Scientist: The target is a DUF2493 domain-containing protein: MKYLAVVGSRGYIDSDFIFLVLDALFTEYMYEGIVSGGCKNSPDEIAAIYANLNNIPLLEIKPNWKQYGKSAGFKRNVEIWDNAHSGVAFWDGVSKGTKHSFYIAKSQNKDIIIFKGKELYE

The starting nanobody, numbered sequentially along its chain, is: QLQLVESGGGLVQAGGSLRLSCTASGSGTYMGWFRQGPGKEREFVAVIQIRTGKTYYVDSVKGRFTISRDNAKNTLYLQMNSLKSEDTAVYYCAALVFVPYRASMYWGKGTRVTVSS

Here is the predicted structure of the unmutated complex.
């Protein structure tokens, strides 16, 4: 299945910009669903709203803190990308978790569009 | 190699109007305007999705600025009304081009707008 990974920094909550980008991706490409980390106060939450409003399947992969402790976030990020064809990141420019996630995408040879703020990051 | 050239900047009194133009060598998926005020980071102003005509504005300009496009001339406009001193900035035309599962962003050189109080 062709799922879009949505990842991003906590506190990156510009819902209008995130919707604008998701509209472009779902208009221009043949994505079947969204996979995210299910984090509140983040692009994950806005992507969930977007998916619900547009009847798009949503897979949320939350960390298993009980089983993996401090490594749960890392392992969850790998699992997100295991379930994604390609992705988009909304990054505040400083968060390490978001930066780690887009390096996982690159290590899996998966295309990712990265916004640092509202500008493309290369 | 999308090329973007802005024009129409200048000095204007608060409450006044300006229209910025951006001539483009082609089309993006989205085209829009960013601005950078003195001592500030560059910020988003407005965007239009070329295929659908859908627009989005930053809250501080809603109701005052209007983005539009002349398809025949490959020209993007920003009509700026009821200008405030806070609108003083270098305004950049930008294009966001989506290709399969990737994107590119192209920038103009900018046009200066100064709003005097």
């Amino acid at each position: 299945m062709k799922y879009l990974a949505v990842v991003g920094s906590r506190g990156y909550i510009d819902s209008d910009f995130i919707f604008l980008v998701l509209d472009a991706l779902f208009t221009e490409y043949m994505y079947e669903g969204i996979v995210s980390g299910g984090c509140k106060n983040s692009p994950d939450e806005i992507a969930a709203i977007y998916a619900n409003l547009n009847n798009i399947p949503l897979l949320e992969i939350k960390p298993n803190w009980k089983q993996y402790g401090k490594s749960a976030g890392f392992k969850r990020n790998v699992e997100i990308w295991d379930n994604a064809h390609s992705g988009v990141a909304f990054w505040d420019g400083v968060s390490k978790g978001t930066k780690h996630s887009f390096y996982i995408a690159k290590s899996q040879n998966k295309d990712i569009i990265i916004f640092k703020g509202k500008e493309l990051y290369e | 190699q999308l090329q973007l050239v802005e024009s129409g900047g200048g000095l204007v009194q608060a409450g006044g109007s300006l229209r910025l133009s951006c001539t483009a060598s082609g089309s993006g998926t989205y085209m829009g305007w960013f601005r950078q005020g003195p001592g500030k980071e560059r910020e988003f102003v407005a965007v239009i999705q070329i295929r659908t005509g859908k627009t989005y504005y930053v809250d501080s300009v809603k109701g005052r600025f209007t983005i539009s496009r002349d398809n025949a001339k490959n020209t993007l406009y920003l009509q700026m009304n009821s200008l405030k001193s806070e609108d003083t900035a270098v305004y950049y035309c930008a294009a966001l081009v989506f290709v399969p599962y990737r994107a590119s962003m192209y920038w103009g050189k900018g046009t200066r707008v100064t709003v005097s109080s």

Colleague: All structures and binding outcomes here are computed predictions, not measurements.

Scientist: Take Y30P/Y101E. Binder Y30 rests on target L20 and A24 and hydrogen-bonds to the L20 backbone. Binder Y101 hydrogen-bonds to target K2 and lies against Y29, Y31, H85, S86 and D111. Is it true that this design binds more poorly?

Colleague: Yes, it is predicted to, so the starting design remains our template. No reliable pose emerges. Both mutations remove an aromatic ring from the interface, and either could be responsible.

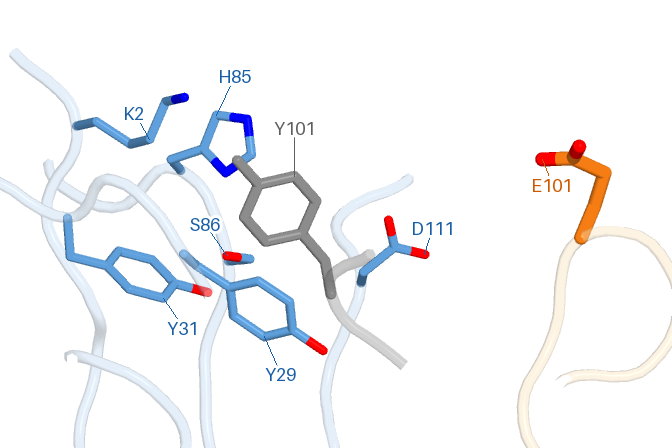
Y101E overlaid on the template's pose, with the old side chain gray, the new one orange, and target K2, Y29, Y31, H85, S86 and D111 blue. Each close-up shows one of several predicted models, with close polar atoms joined by dashes; the discussion ignores those that don't recur across predictions.

Scientist: Would Y101Q alone, at that same site, make a stronger or a weaker candidate?

Colleague: Weaker, the prediction suggests, and its placement is uncertain. Glutamine can hydrogen-bond, but probably cannot replace the ring's broad packing.

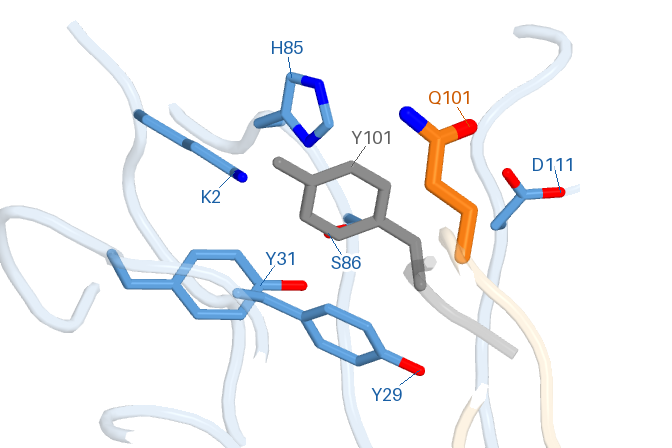
Y101Q among target K2, Y29, Y31, H85, S86 and D111.

Scientist: Binder F98 sits against target A24, L25 and Y29. Any binding penalty from F98W?

Colleague: Yes, a predicted penalty. There is no dependable pose to inspect, but tryptophan may be too bulky for this hydrophobic spot beside the target helix.

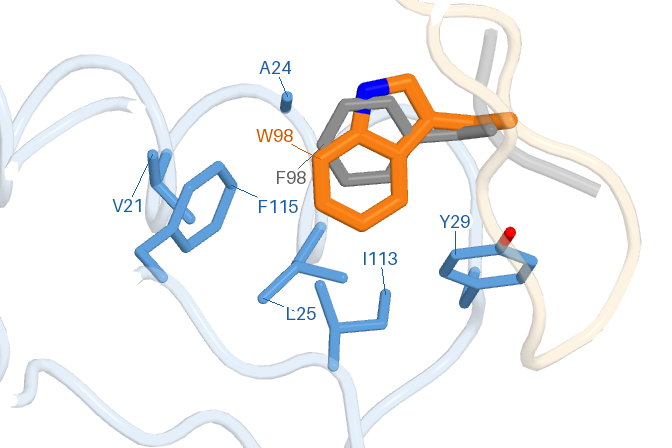
F98W near target A24, L25, Y29 and I113.

Scientist: Binder Y56 hydrogen-bonds to target D14 and contacts D16 and L20. Should I expect poorer binding from Y56K?

Colleague: Yes, as modelled, and the binder finds no convincing position. Lysine might seem suited to the nearby aspartates, but its charge apparently cannot make up for the ring.

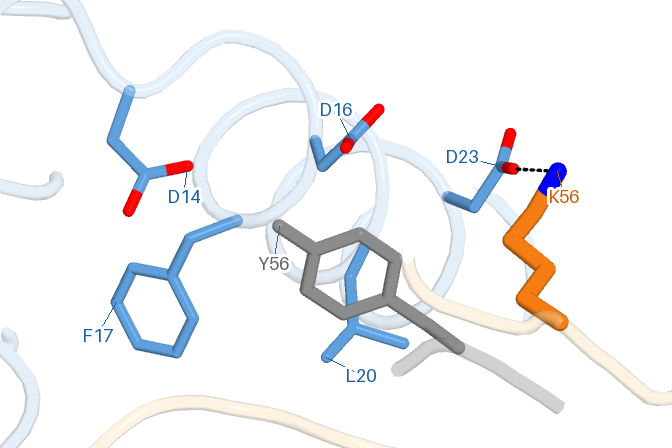
Y56K beside target D14, D16, L20 and D23.

Scientist: Binder R51 forms a salt bridge with target E28, while binder P100 grazes target Y29. Is R51K/P100N stronger or weaker?

Colleague: Much stronger in the prediction, and it becomes the template. Lysine keeps the salt bridge, and N100 makes a backbone hydrogen bond to target Y29. Binder Q49 and Y101 gain packing against target A24 and K2, respectively, while binder T29 leaves target E28. Replacing proline may let the loop settle better, but neither mutation is tested alone.

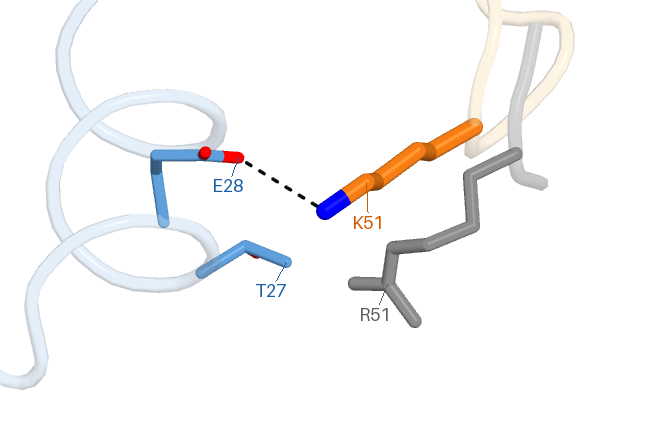
R51K beside target T27 and E28.

Scientist: Binder V99 makes a backbone hydrogen bond to target Y29. Does V99R carry a penalty?

Colleague: None is predicted, and no bonus either, so the template stays. That bond survives, plausibly because it needs no particular side chain, though the one from binder N100 disappears.

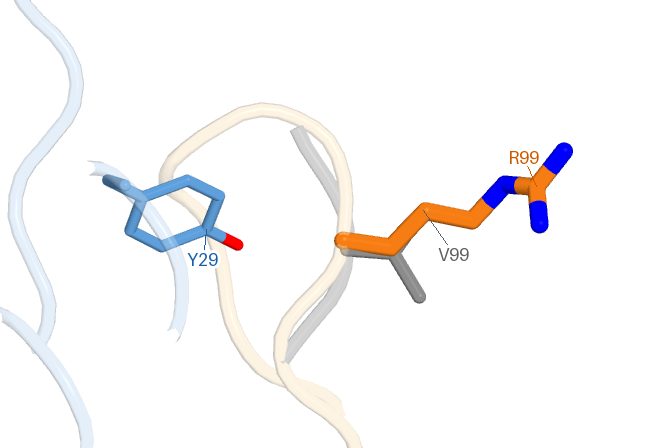
V99R next to target Y29.

Scientist: Binder K54 forms a salt bridge with target D23. Is it fair to think K54D binds more poorly?

Colleague: No, computed binding is comparable, and the template keeps K54. Aspartate makes no lasting target contact, which suggests the bridge adds little, as is common when water competes for the charges.

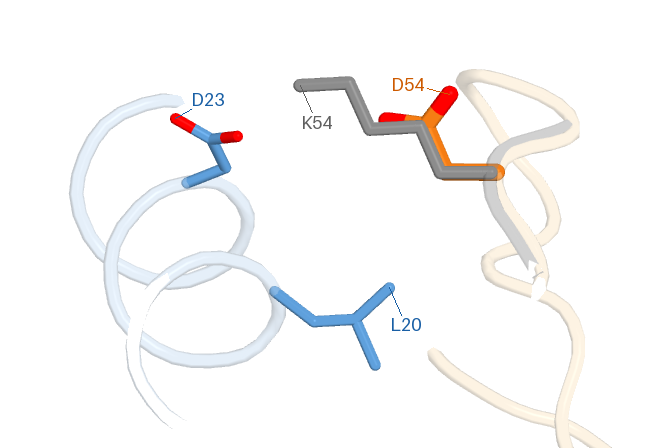
K54D near target L20 and D23.

Scientist: Binder Y101 still occupies its site around target K2 and Y29, and binder M105 touches target L120. Would Y101D/M105I be stronger or weaker?

Colleague: Far weaker, by prediction, with no trustworthy pose. A short, charged aspartate in the ring's place is the likelier cause, given the earlier substitutions there, but M105I may contribute.

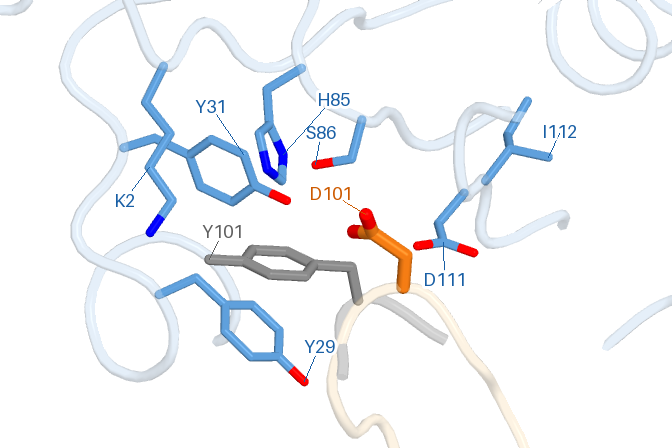
Y101D overlaid on the template's pose, among target K2, Y29, Y31, H85, S86 and D111.

Scientist: Binder N100 has its backbone hydrogen bond to target Y29. Any cost to N100Y?

Colleague: Yes, modelled binding weakens. Tyrosine only brushes target Y29 and D111. The bond is gone, but V99R loses it without penalty, so that is an incomplete explanation. Asparagine may simply suit the loop's shape better than tyrosine.

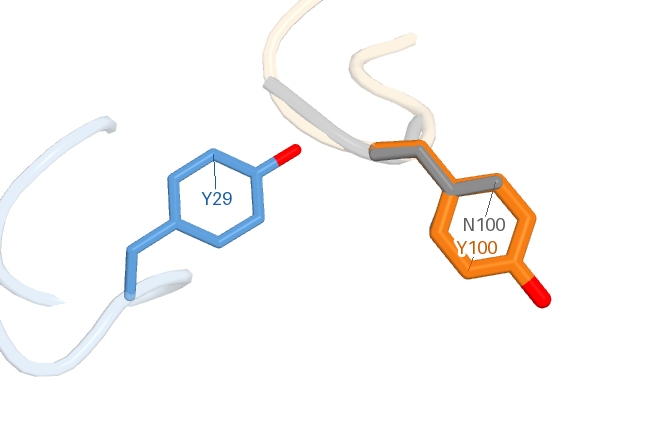
N100Y beside target Y29.

Scientist: Binder Q49 rests against target A24. Is it true that Q49I binds less well than the template?

Colleague: No, it is predicted to bind far more strongly and becomes the template. Isoleucine covers target L20, D23 and A24, and its branched hydrocarbon probably suits this largely nonpolar patch of helix better than an amide does. Binder T29, V47 and K51 gain contacts with target A24, L20 and T27, respectively. Meanwhile, binder F34 loses target E119, and binder Y56 loses target D14 and D16.

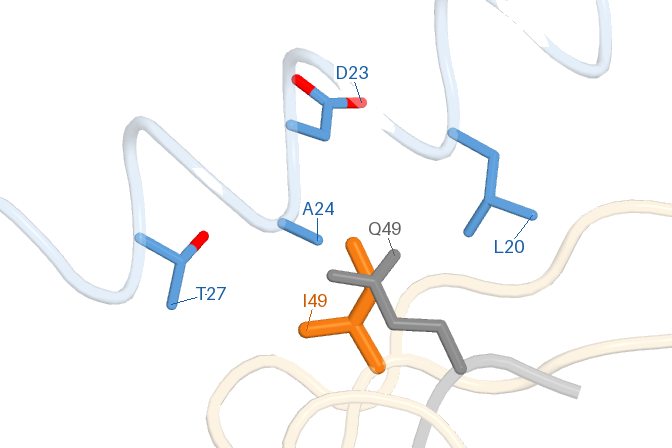
Q49I against target L20, D23, A24 and T27.

Scientist: Binder Y56 now lies on target F19, L20 and D23, hydrogen-bonding to D23, while binder S104 hardly reaches target L120. Is Y56T/S104Y a stronger or a weaker candidate?

Colleague: Much weaker, the prediction suggests. Threonine retains only target L20, and the new tyrosine still just skims target L120. Binder I49 loses target D23, although binder D59 is no longer close to the like charge of target D16. Losing the Y56 ring probably matters most, which fits Y56K, but the two mutations are not separated.

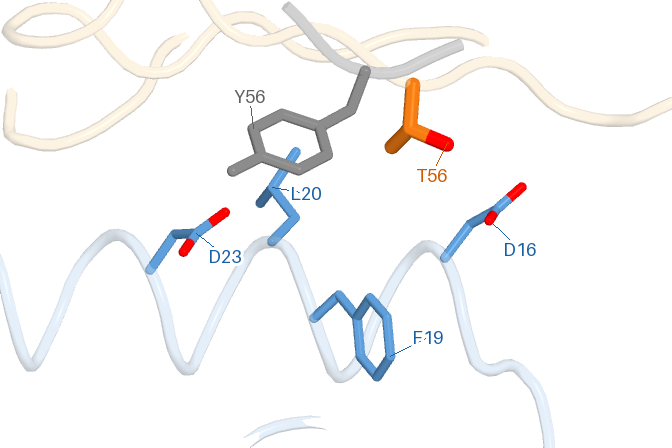
Y56T near target D16, F19, L20 and D23.

Scientist: In this template, binder V99 only grazes target Y29. Any penalty from V99R here?

Colleague: None computed, and no gain, so valine stays. Arginine makes the same glancing contact, suggesting that this side chain contributes little.

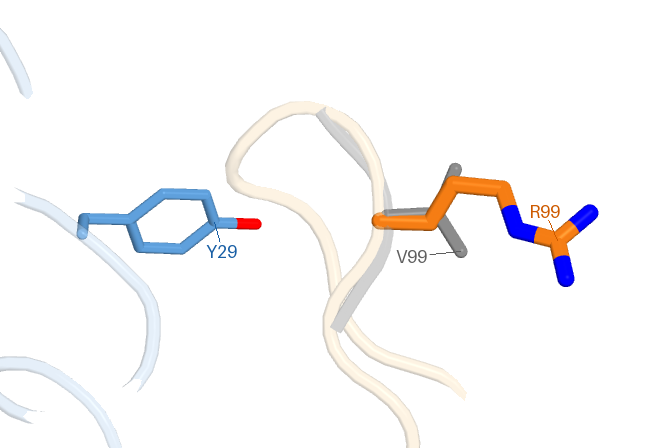
V99R alongside target Y29.

Scientist: Binder Y101 retains its packing, its hydrogen bond to target K2 and a backbone hydrogen bond to target Y29. Does Y101T bind more poorly?

Colleague: Yes, far more poorly in the prediction. Threonine touches target Y29, S86 and D111 and hydrogen-bonds to D111, but misses K2, Y31 and H85. Binder R102 gains contact with target D111, while binder F98 and N100 lose their hold on target Y29. Threonine seems too small to fill the site and support the surrounding loop.

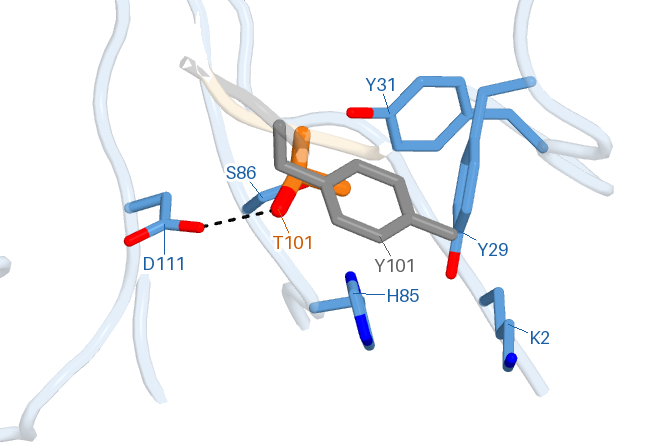
Y101T among target K2, Y29, Y31, H85, S86 and D111.

Scientist: Binder Y30 leans on target L20, and binder V99 scarcely meets target Y29. Would Y30K/V99K strengthen or weaken binding?

Colleague: It is expected to weaken it greatly. K30 contacts target A24 instead of L20, and K99 makes a backbone hydrogen bond to target Y29. Since position 99 tolerates arginine, I suspect the swap of a ring for a charge at position 30, though no design isolates it.

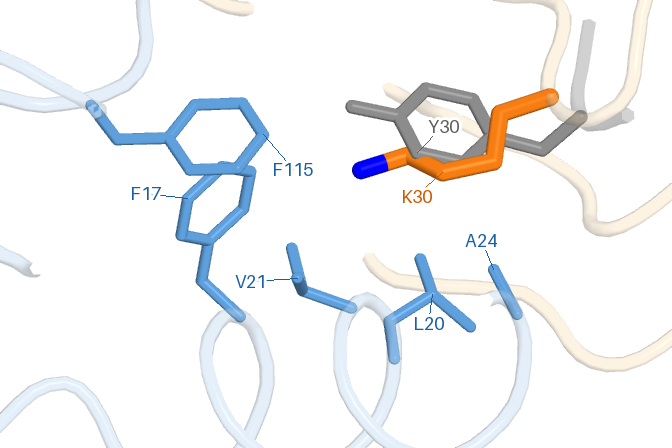
Y30K near target F17, L20, V21 and A24.

Scientist: Binder Y101 offers its site both a ring and a hydrogen bond to target K2. Any penalty from Y101F?

Colleague: Yes, a predicted penalty, though smaller than threonine's. Phenylalanine preserves the packing and the backbone bond but loses the hydrogen bond to target K2, so the hydroxyl appears to matter too.

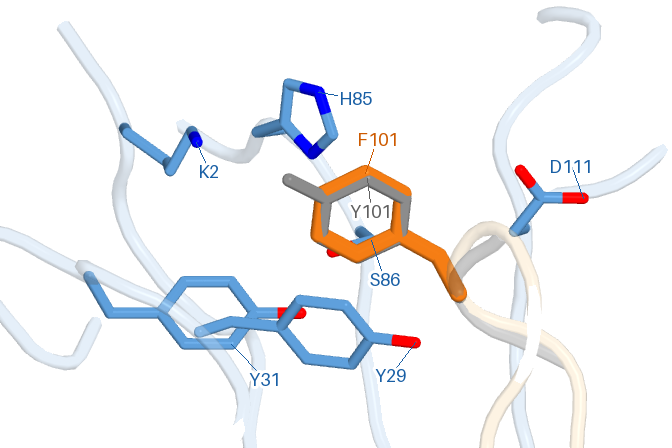
Y101F among target K2, Y29, Y31, H85, S86 and D111.

Scientist: Binder L96 contacts target L120. Is it true that L96V binds more poorly?

Colleague: No, predicted binding is stronger, and it becomes the template. Valine has no persistent target contact, so its own interactions do not explain the gain. Binder Y30, T52 and R102 pick up target A24, T27 and D111, respectively, while binder T29 loses target A24. Perhaps the smaller side chain lets its neighbours settle closer.

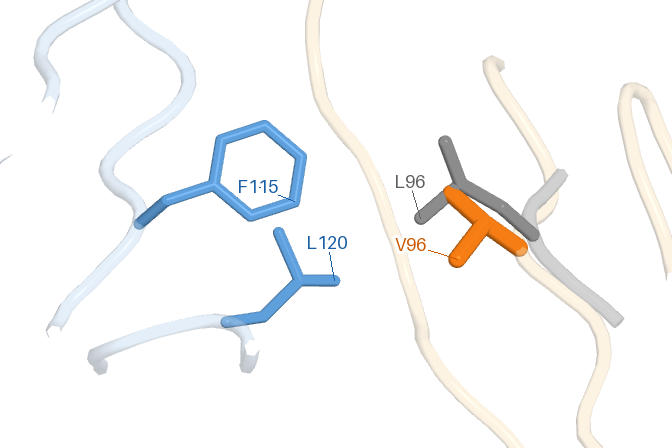
L96V near target F115 and L120.

Scientist: Which design ranks best overall?

Colleague: The one carrying Q49I/R51K/L96V/P100N, predicted to bind far better than the start: QLQLVESGGGLVQAGGSLRLSCTASGSGTYMGWFRQGPGKEREFVAVIIIKTGKTYYVDSVKGRFTISRDNAKNTLYLQMNSLKSEDTAVYYCAAVVFVNYRASMYWGKGTRVTVSS

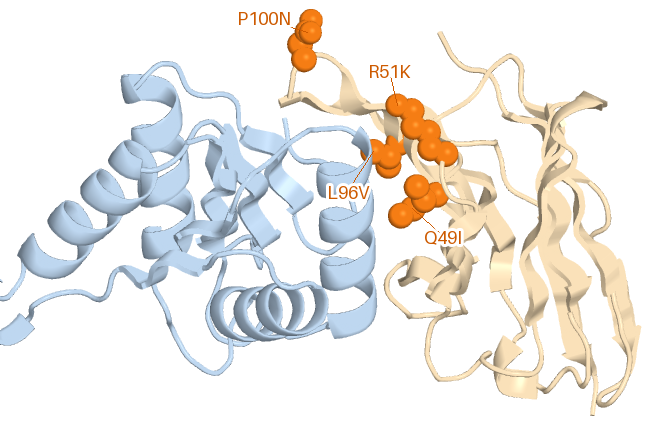
The final complex, with the target pale blue, the binder pale orange and the Q49I/R51K/L96V/P100N side chains as orange spheres.

Scientist: So what does this target want from a binder?

Colleague: The predictions favor nonpolar and aromatic packing along the target helix around L20 and A24: isoleucine at binder position 49, phenylalanine at 98, and probably tyrosines at 30 and 56. They also favor tyrosine at binder position 101, with its ring among target Y29, Y31 and H85 and its hydroxyl reaching K2. Within that binder loop, they prefer the smaller valine at 96 and asparagine at 100, although the gain over proline comes only together with R51K.

Binder position 99 tolerates arginine and 54 tolerates a charge reversal, with no predicted benefit. The changes to avoid, by these predictions, are enlarging F98 to tryptophan, putting tyrosine at 100, removing the Y101 hydroxyl, and trading the interface tyrosines for small or charged residues.